Side-chain edits in a minibinder against a DUF6930 protein

The target was a DUF6930 domain-containing protein from Cyanophyceae, possibly a single domain of it. Its binding site spanned a strand, a helix bearing several phenylalanines, and neighbouring loops.

Target sequence: MNLLPRTTQSRLKKIPQIPSVWEGDRRALSLSEKMPRATLEPNQESGGECVIWVDGSEGCVRAMEVVSPETGPEAMVRTLIRAIETPQSPARPARPKKIIVRDRETQFFLRGVLQDLDITIDYVPNLPLIDDLFRGFDEFQNNRPPAIPPLGSPL

Starting binder sequence: MTEKEIDEIVESALNYYKKYLTPEEYEDVRKLSRESLKNAKTFEEAYKGSDEVLKKLAKKGWKNMRVINAVIHLSLPMFIYIENQ

This is the structural model for those sequences.
Amino acid sequence: MNLLPRTTQSRLKKIPQIPSVWEGDRRALSLSEKMPRATLEPNQESGGECVIWVDGSEGCVRAMEVVSPETGPEAMVRTLIRAIETPQSPARPARPKKIIVRDRETQFFLRGVLQDLDITIDYVPNLPLIDDLFRGFDEFQNNRPPAIPPLGSPL
Amino acid sequence: MTEKEIDEIVESALNYYKKYLTPEEYEDVRKLSRESLKNAKTFEEAYKGSDEVLKKLAKKGWKNMRVINAVIHLSLPMFIYIENQ
Repeated sequence: MNLLPRTTQSRLKKIPQIPSVWEGDRRALSLSEKMPRATLEPNQESGGECVIWVDGSEGCVRAMEVVSPETGPEAMVRTLIRAIETPQSPARPARPKKIIVRDRETQFFLRGVLQDLDITIDYVPNLPLIDDLFRGFDEFQNNRPPAIPPLGSPL
Repeated sequence: MTEKEIDEIVESALNYYKKYLTPEEYEDVRKLSRESLKNAKTFEEAYKGSDEVLKKLAKKGWKNMRVINAVIHLSLPMFIYIENQ
């Protein structure tokens, strides 16, 4: 059983709960074939996964983290704790009334971990705010300027 | 990175957001984010820098969600370029 430490539970319970619904997701940051890579190993794809929590009521990103694909589901939990306690400016500490995720394994994991925090955890197939944010990233990948030099080239 | 390289990355990454920002908002986001990102060596540094940019923009009254999301989004393209070194 994967429960939050009791000290963490106590700390989060002191934070005000707001009547908002947050979107949470973990998305691959796959590198486009069109993006130059000077240092990529031939037999290994470089890439991370973005763990993100968005306040659906305000429409803002509360927390974001890039992790390796091998990182376990605990990344969703620790980034959620950041979103609650130390969110990106100008958001204030708060707990949501409800969170939605697009993955049932994530839903079940979070229900187990977040029990007793009075947060409803639902599954939905589409996360409109996160999807819209990543449309901007997808557009960057597809339309980036040609011939961007490798970063950090020595002289 | 050179100043030209940073300008090109920032402008390309903000292209999606141009249609959602006023010219004043876009220019403030572009200038402050460019300055913040030029020295970032990790995603966490870029992400922390975006928080400082948001504080500066809030002082100018730019607190709307489109501005906030544009600033935070810039961290993702920088991660790709930072990680590929």

The 85-residue binder met the target with its first, third and fourth helices. These covered the target's strand around Met64, its helix from Asp132 to Gln141, and its loops at Leu29 and Gln88 to Pro90. All structures and binding effects were computed predictions, with no experimental measurement behind them. Each trial was compared with the parent, the best design up to that point. Residues belong to the binder unless assigned to the target.

Trial 1 changed Glu5 to Asp, Leu76 to Tyr and Phe79 to Leu. Predicted binding was much weaker, with no reliable placement of the binder. Leu76 had sat among target Leu29, Met64, Phe134 and Phe137, where a larger, hydroxyl-bearing ring may have fitted poorly. Phe79 had covered target Leu29 and Val66.

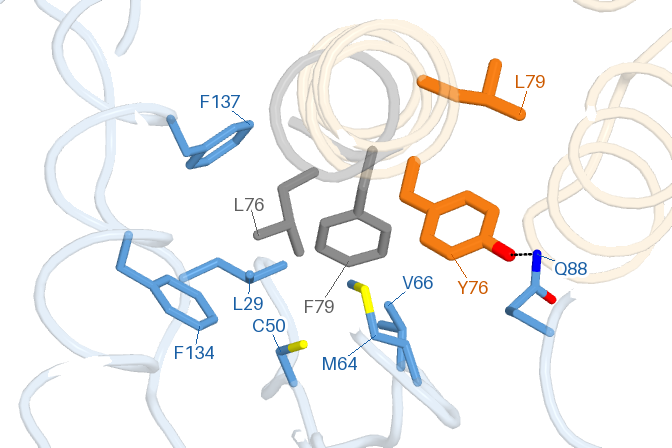
Leu76 to Tyr and Phe79 to Leu near target Leu29, Met64, Val66 and Phe137, with old side chains gray, new ones orange and target residues blue. Throughout, dashed lines are the polar contacts of just the one model drawn; the text counts only contacts that most of the models share.

Trial 2 combined Glu44 to Val, Asp51 to Phe and Phe79 to Ile, and was predicted to weaken binding greatly. The binder's position became uncertain. The hydrophobic replacements could reproduce neither Glu44's salt bridge to target Arg82 nor Asp51's hydrogen bonding to target Ser89.

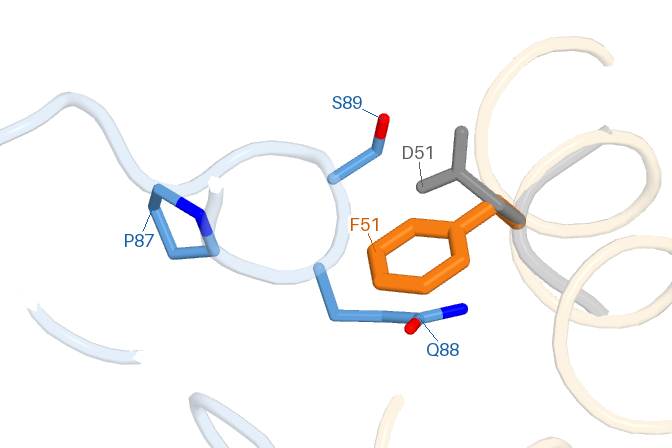
Asp51 to Phe, overlaid on the parent's pose, beside target Pro87, Gln88 and Ser89.

In trial 3, Asn69 to Ala and His73 to Ala made predicted binding stronger. Asn69 had hydrogen-bonded to the backbone of target Gly59 and Val61, and His73 to that of target Phe137. Neither alanine made a steady contact, but the binder shifted and Tyr17 reached the backbone of target Leu133. Removing bulky polar groups may have allowed a better seating. This design became the parent.

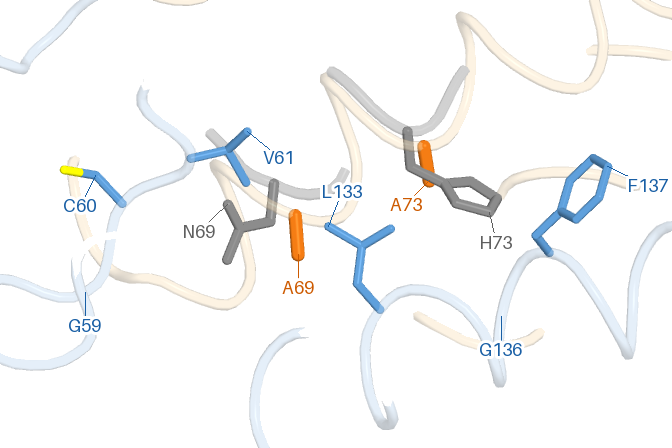
Asn69 to Ala and His73 to Ala near target Gly59, Val61, Leu133 and Phe137.

Trial 4 changed Ala13 to Ile and Pro77 to Glu, giving weaker predicted binding. Ile13 still touched target Phe140. Glu77 gained a hydrogen bond to target Gln141 and a salt bridge to target Arg144, but left target Phe137, and Tyr47 lost its bond to the backbone of target Met64. The new polar contacts apparently did not repay these losses.

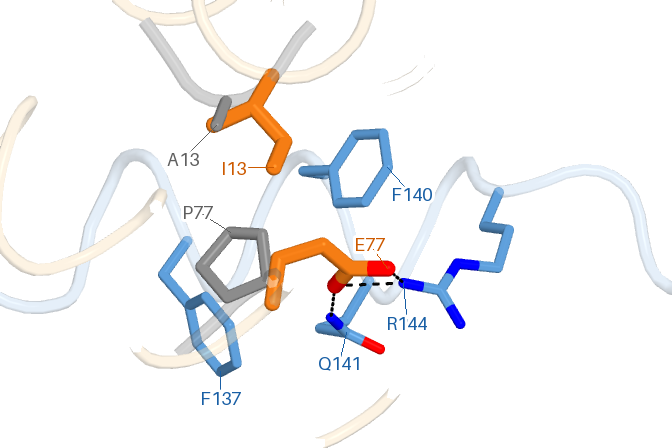
Pro77 to Glu and Ala13 to Ile near target Phe137, Phe140, Gln141 and Arg144.

Tyr17 to Asp and Phe79 to Lys, in trial 5, were predicted to weaken binding sharply. No convincing complex emerged. Both edits put charges in place of contacting rings, and lysine was probably ill suited to the nonpolar surface of target Leu29 and Val66.

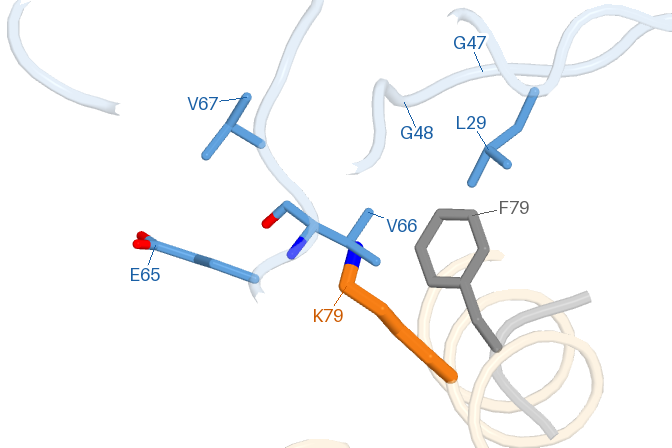
Phe79 to Lys, overlaid on the parent's pose, near target Leu29, Gly47 and Val66.

Trial 6 introduced Tyr16 to Glu, Glu44 to Lys and Tyr47 to Trp. Predicted binding was far weaker, and the pose was unresolved. Tryptophan lacked the hydroxyl that Tyr47 had offered the backbone of target Met64. Glu16 may also have been repelled by target Asp132 and Glu139.

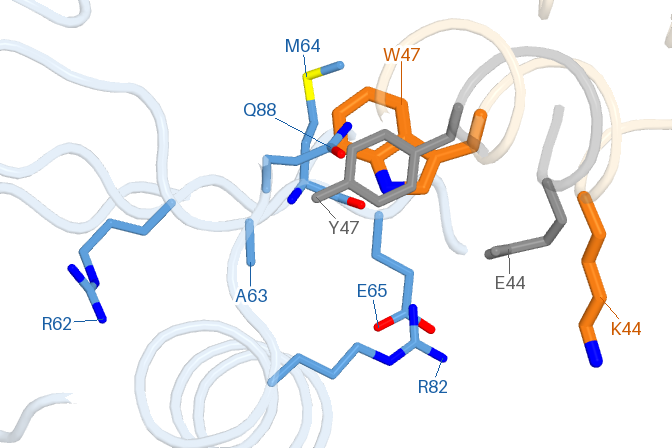
Tyr47 to Trp and Glu44 to Lys, overlaid on the parent's pose, near target Met64, Arg82 and Gln88.

With Ala58 to Val and Ile72 to Arg, trial 7 gave much weaker predicted binding. The binder found no dependable position. Ala58 had only grazed target Pro90, whereas Ile72 had rested on target Val61 and Met64, a hydrophobic patch unlikely to welcome a long, charged side chain.

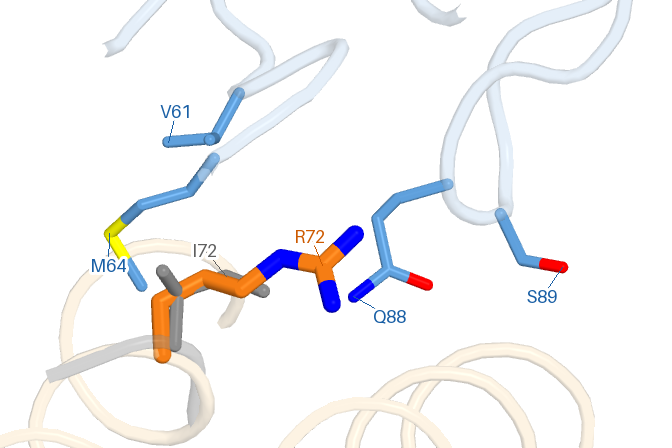
Ile72 to Arg, overlaid on the parent's pose, near target Val61, Met64 and Gln88.

Trial 8 changed Tyr16 to Arg, Phe43 to Pro and Pro77 to Arg. The edits were predicted to weaken binding severely, leaving the pose in doubt. Proline removed a ring from target Met64 and Val66 and may have distorted the third helix, while Arg77 brought charge to a position facing target Phe137 and Phe140.

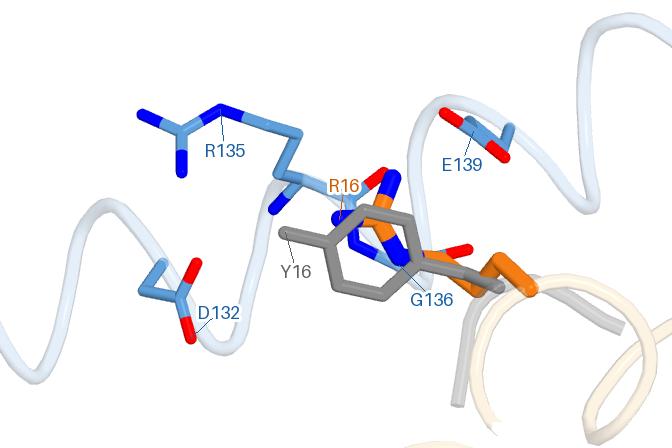
Tyr16 to Arg, overlaid on the parent's pose, near target Asp132, Arg135 and Glu139.

In trial 9, Tyr16 to Phe, Lys55 to Glu and Pro77 to Leu left predicted binding far weaker. No pose could be trusted. Phe16 lacked the hydroxyl that had bonded to target Asp132, but Lys55 had scarcely met the target and position 77 remained nonpolar. The old contacts did not readily explain so large a loss.

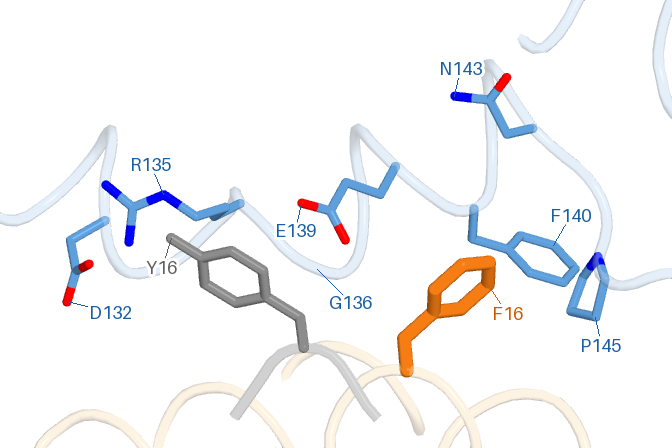
Tyr16 to Phe near target Asp132, Arg135, Gly136 and Glu139.

Trial 10 combined Trp62 to Lys, Ala69 to Ser and Pro77 to Met. Predicted binding was much stronger. Position 62 stayed out of contact, Ser69 now touched target Leu133, and Met77 retained proline's partners, target Phe137 and Phe140, as the binder shifted. Flexible methionine may have fitted these rings better while relieving a proline kink, although no edit was tested alone. All three were carried forward.

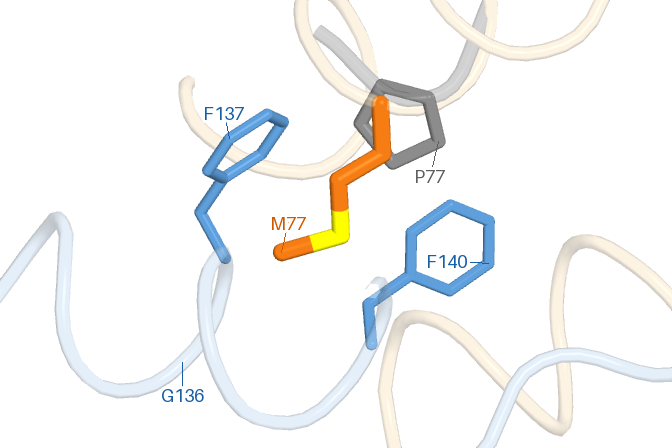
Pro77 to Met against target Gly136, Phe137 and Phe140.

Ser12 to Gln, Ile80 to Arg and Glu83 to Ala made up trial 11, and were predicted to weaken binding greatly. Gln12 stayed on target Phe140, and Ala83 reached target Gly47. Arg80 hydrogen-bonded to target Gln141 but abandoned isoleucine's packing on target Leu29 and Phe137, probably a poor exchange.

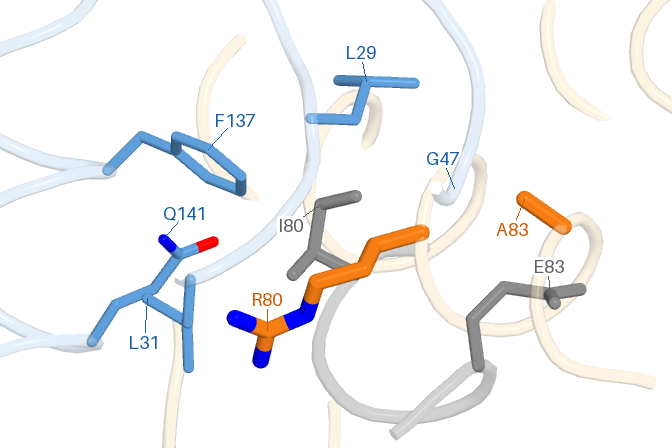
Ile80 to Arg and Glu83 to Ala near target Leu29, Gly47, Phe137 and Gln141.

Trial 12 changed Met78 to Ala and Ile82 to Val, and predicted binding was far weaker. Neither position touched the target steadily before or after, although Leu76 lost contact with target Phe137. The effect may have been indirect, through looser packing within the binder.

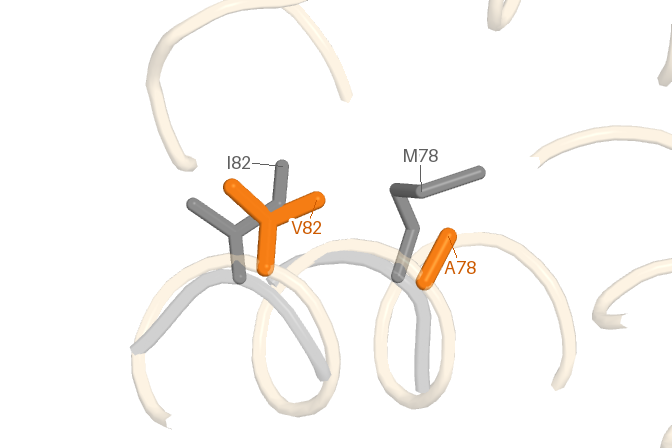
Met78 to Ala and Ile82 to Val, with no target residue close enough to be drawn.

Trial 13 brought Ile72 to Leu, Leu76 to Ala and Met77 to Phe, with much weaker predicted binding. The complex could not be modelled with confidence. Alanine was probably too short to fill Leu76's place against target Leu29, Phe134 and Phe137, and the other edits reshaped the same hydrophobic face.

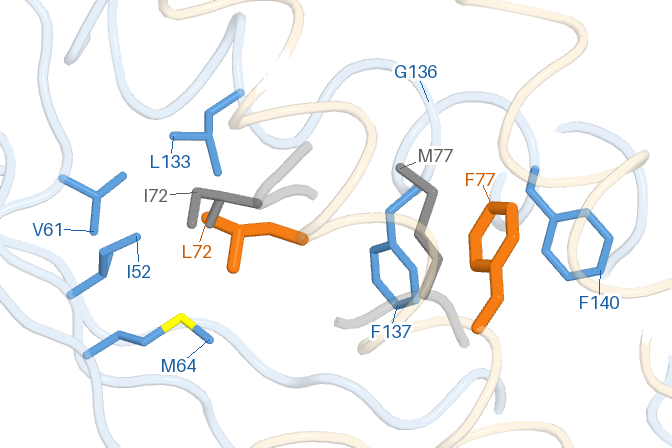
Ile72 to Leu and Met77 to Phe near target Val61, Met64, Phe137 and Phe140.

In trial 14, Ile68 to Leu, Ser69 to Val and Phe79 to Leu were predicted to weaken binding. Leu68 kept target Pro90 but lost target Cys60 and Val61. Val69 left target Leu133, and Leu79 left target Val66. Hydrophobic character alone evidently did not preserve the fit.

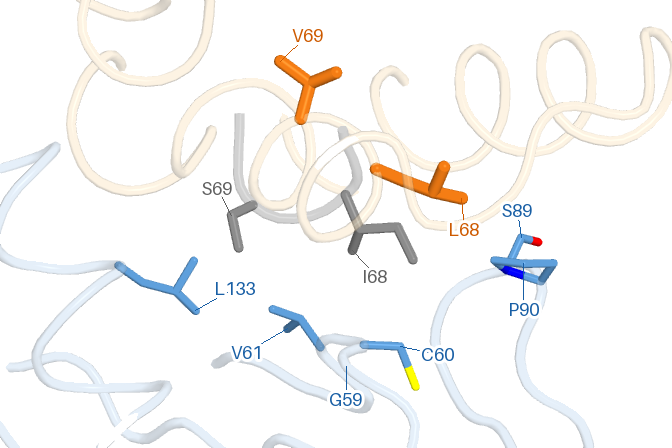
Ile68 to Leu and Ser69 to Val near target Cys60, Val61, Pro90 and Leu133.

Trial 15 changed Glu8 to Val, Met77 to Phe and Glu83 to Asp. Predicted binding was much weaker. Yet Val8 gained target Pro145, and Phe77 added target Gly136 to methionine's contacts. These gains did not explain the result, though a rigid ring may have suited position 77 less well than methionine.

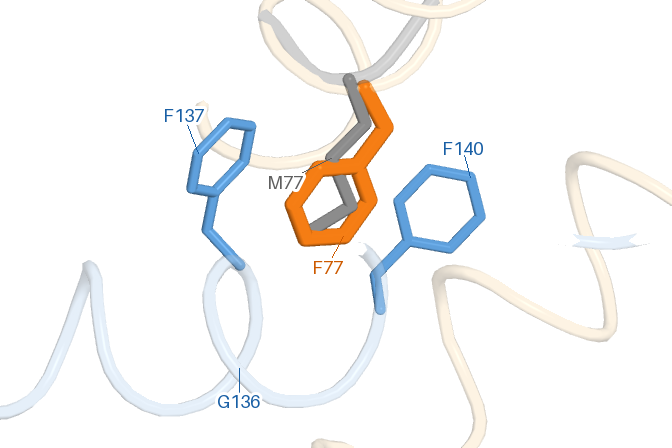
Met77 to Phe against target Gly136, Phe137 and Phe140.

Predicted binding after trial 16, which changed Glu5 to Ser, Tyr47 to Phe and Ile68 to Ser, was weaker. Phe47 still lay on target Met64 and Gln88 but no longer hydrogen-bonded to them, and Ser68 merely brushed the strand that isoleucine had covered. Either loss could have contributed. Position 5 remained out of contact.

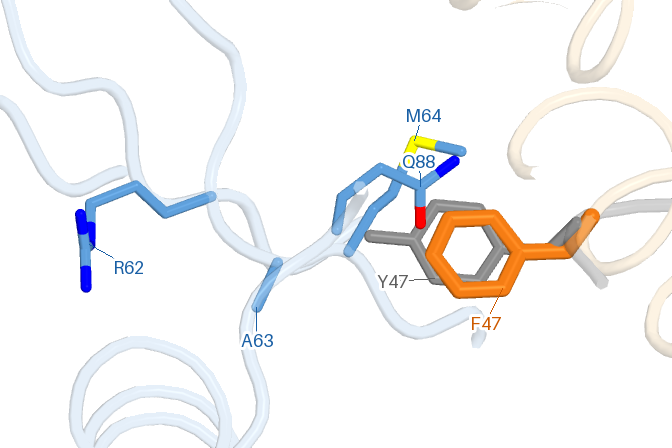
Tyr47 to Phe near target Ala63, Met64 and Gln88.

Trial 17 introduced Ser12 to His, Met65 to His and Gln85 to Trp, and was predicted to weaken binding greatly. His12 gained a backbone hydrogen bond to target Asn143, His65 lost methionine's contact with target Cys60, and Trp85 remained peripheral. These modest changes left the size of the loss unexplained.

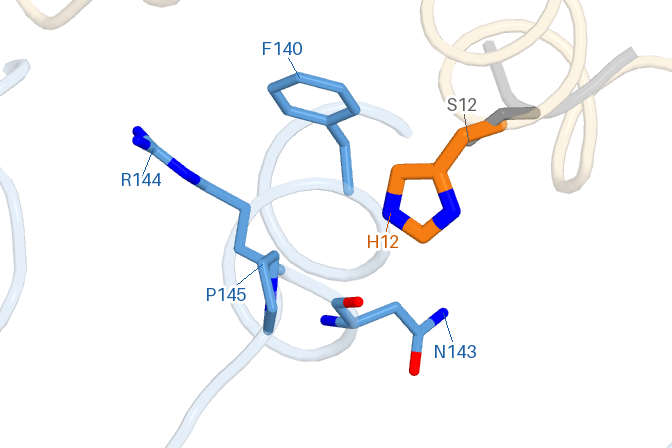
Ser12 to His near target Phe140, Asn143 and Pro145.

In trial 18, Asp51 to Asn, Ile80 to Val and Tyr81 to Met left predicted binding essentially unchanged. Asn51 kept the bond to the backbone of target Ser89, though not to its side chain. Val80 lost target Leu29, while Met81 gained target Phe140 and Arg144. Gains and losses may have cancelled, and the parent was retained.

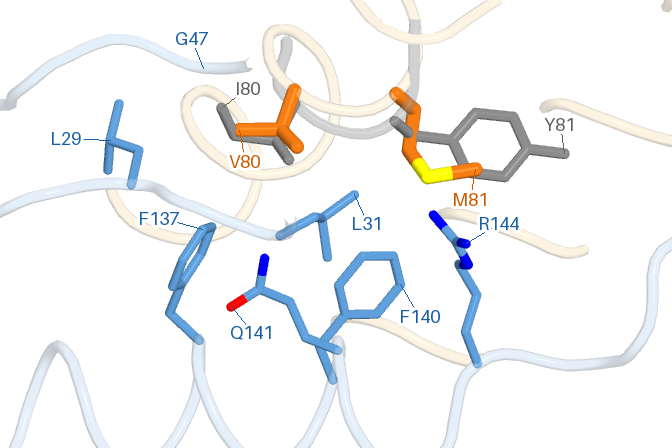
Ile80 to Val and Tyr81 to Met near target Leu29, Phe137, Phe140 and Arg144.

Trial 19 combined Tyr16 to Leu, Ile80 to Tyr and Ile82 to Val, and was predicted to strengthen binding. Leu16 kept only target Gly136, so tyrosine's bond to target Asp132 proved dispensable here. Tyr80 packed on target Leu29 and Val66 and hydrogen-bonded to the backbone of target Gly48, a plausible source of the gain. As the binder shifted, Val82 reached target Phe140, and Glu5 formed a salt bridge with target Arg144. All three edits were kept.

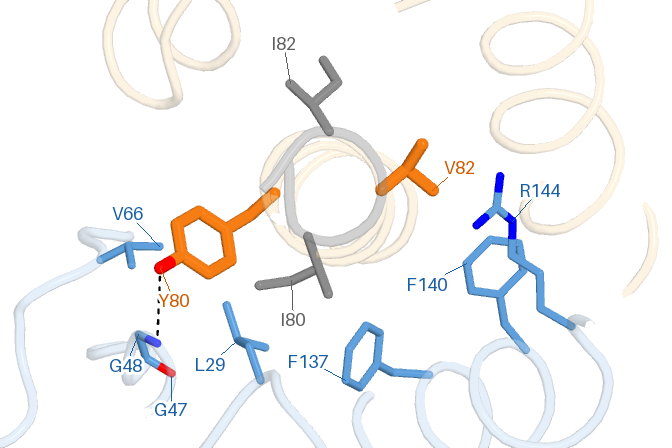
Ile80 to Tyr and Ile82 to Val near target Leu29, Gly48, Val66, Phe140 and Arg144.

This design was the best overall, with a confidently modelled interface and far stronger predicted binding than the start. It carried the new residues Leu16, Lys62, Ser69, Ala73, Met77, Tyr80 and Val82.

Final binder sequence: MTEKEIDEIVESALNLYKKYLTPEEYEDVRKLSRESLKNAKTFEEAYKGSDEVLKKLAKKGKKNMRVISAVIALSLMMFYYVENQ

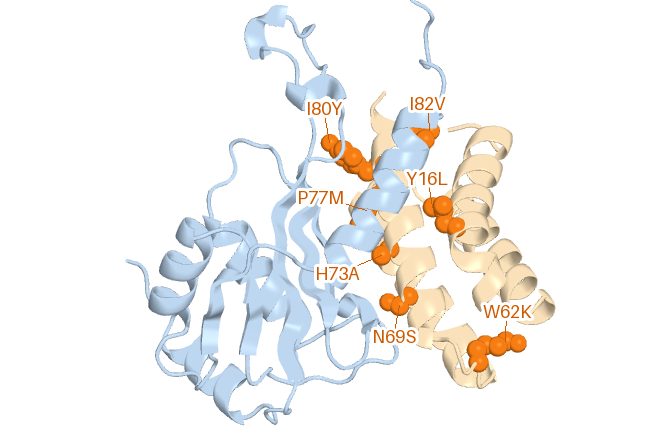
The final complex, with the target pale blue, the binder pale orange and side chains differing from the start as orange spheres.

The predictions favored a hydrophobic fourth helix fitted against target Leu29, Met64 and the phenylalanines at 134, 137 and 140. Its preferred residues were small ones at 69 and 73, leucine at 76, flexible methionine at 77 and tyrosine at 80. On the third helix, Phe43 and Tyr47 covered the target's strand. Polar groups served the edges, with Asp51 or Asn51 at target Ser89, Glu44 at target Arg82, and Glu5 and Glu8 at target Arg144.

The predictions disfavored charge at binder positions 72, 77, 79 and 80, phenylalanine at 77, and replacement of Tyr47 or Leu76. Because edits came in groups, these preferences remained inferences. Added contacts did not ensure stronger predicted binding, and new polar bonds appeared to be a poor trade wherever they displaced the hydrophobic packing.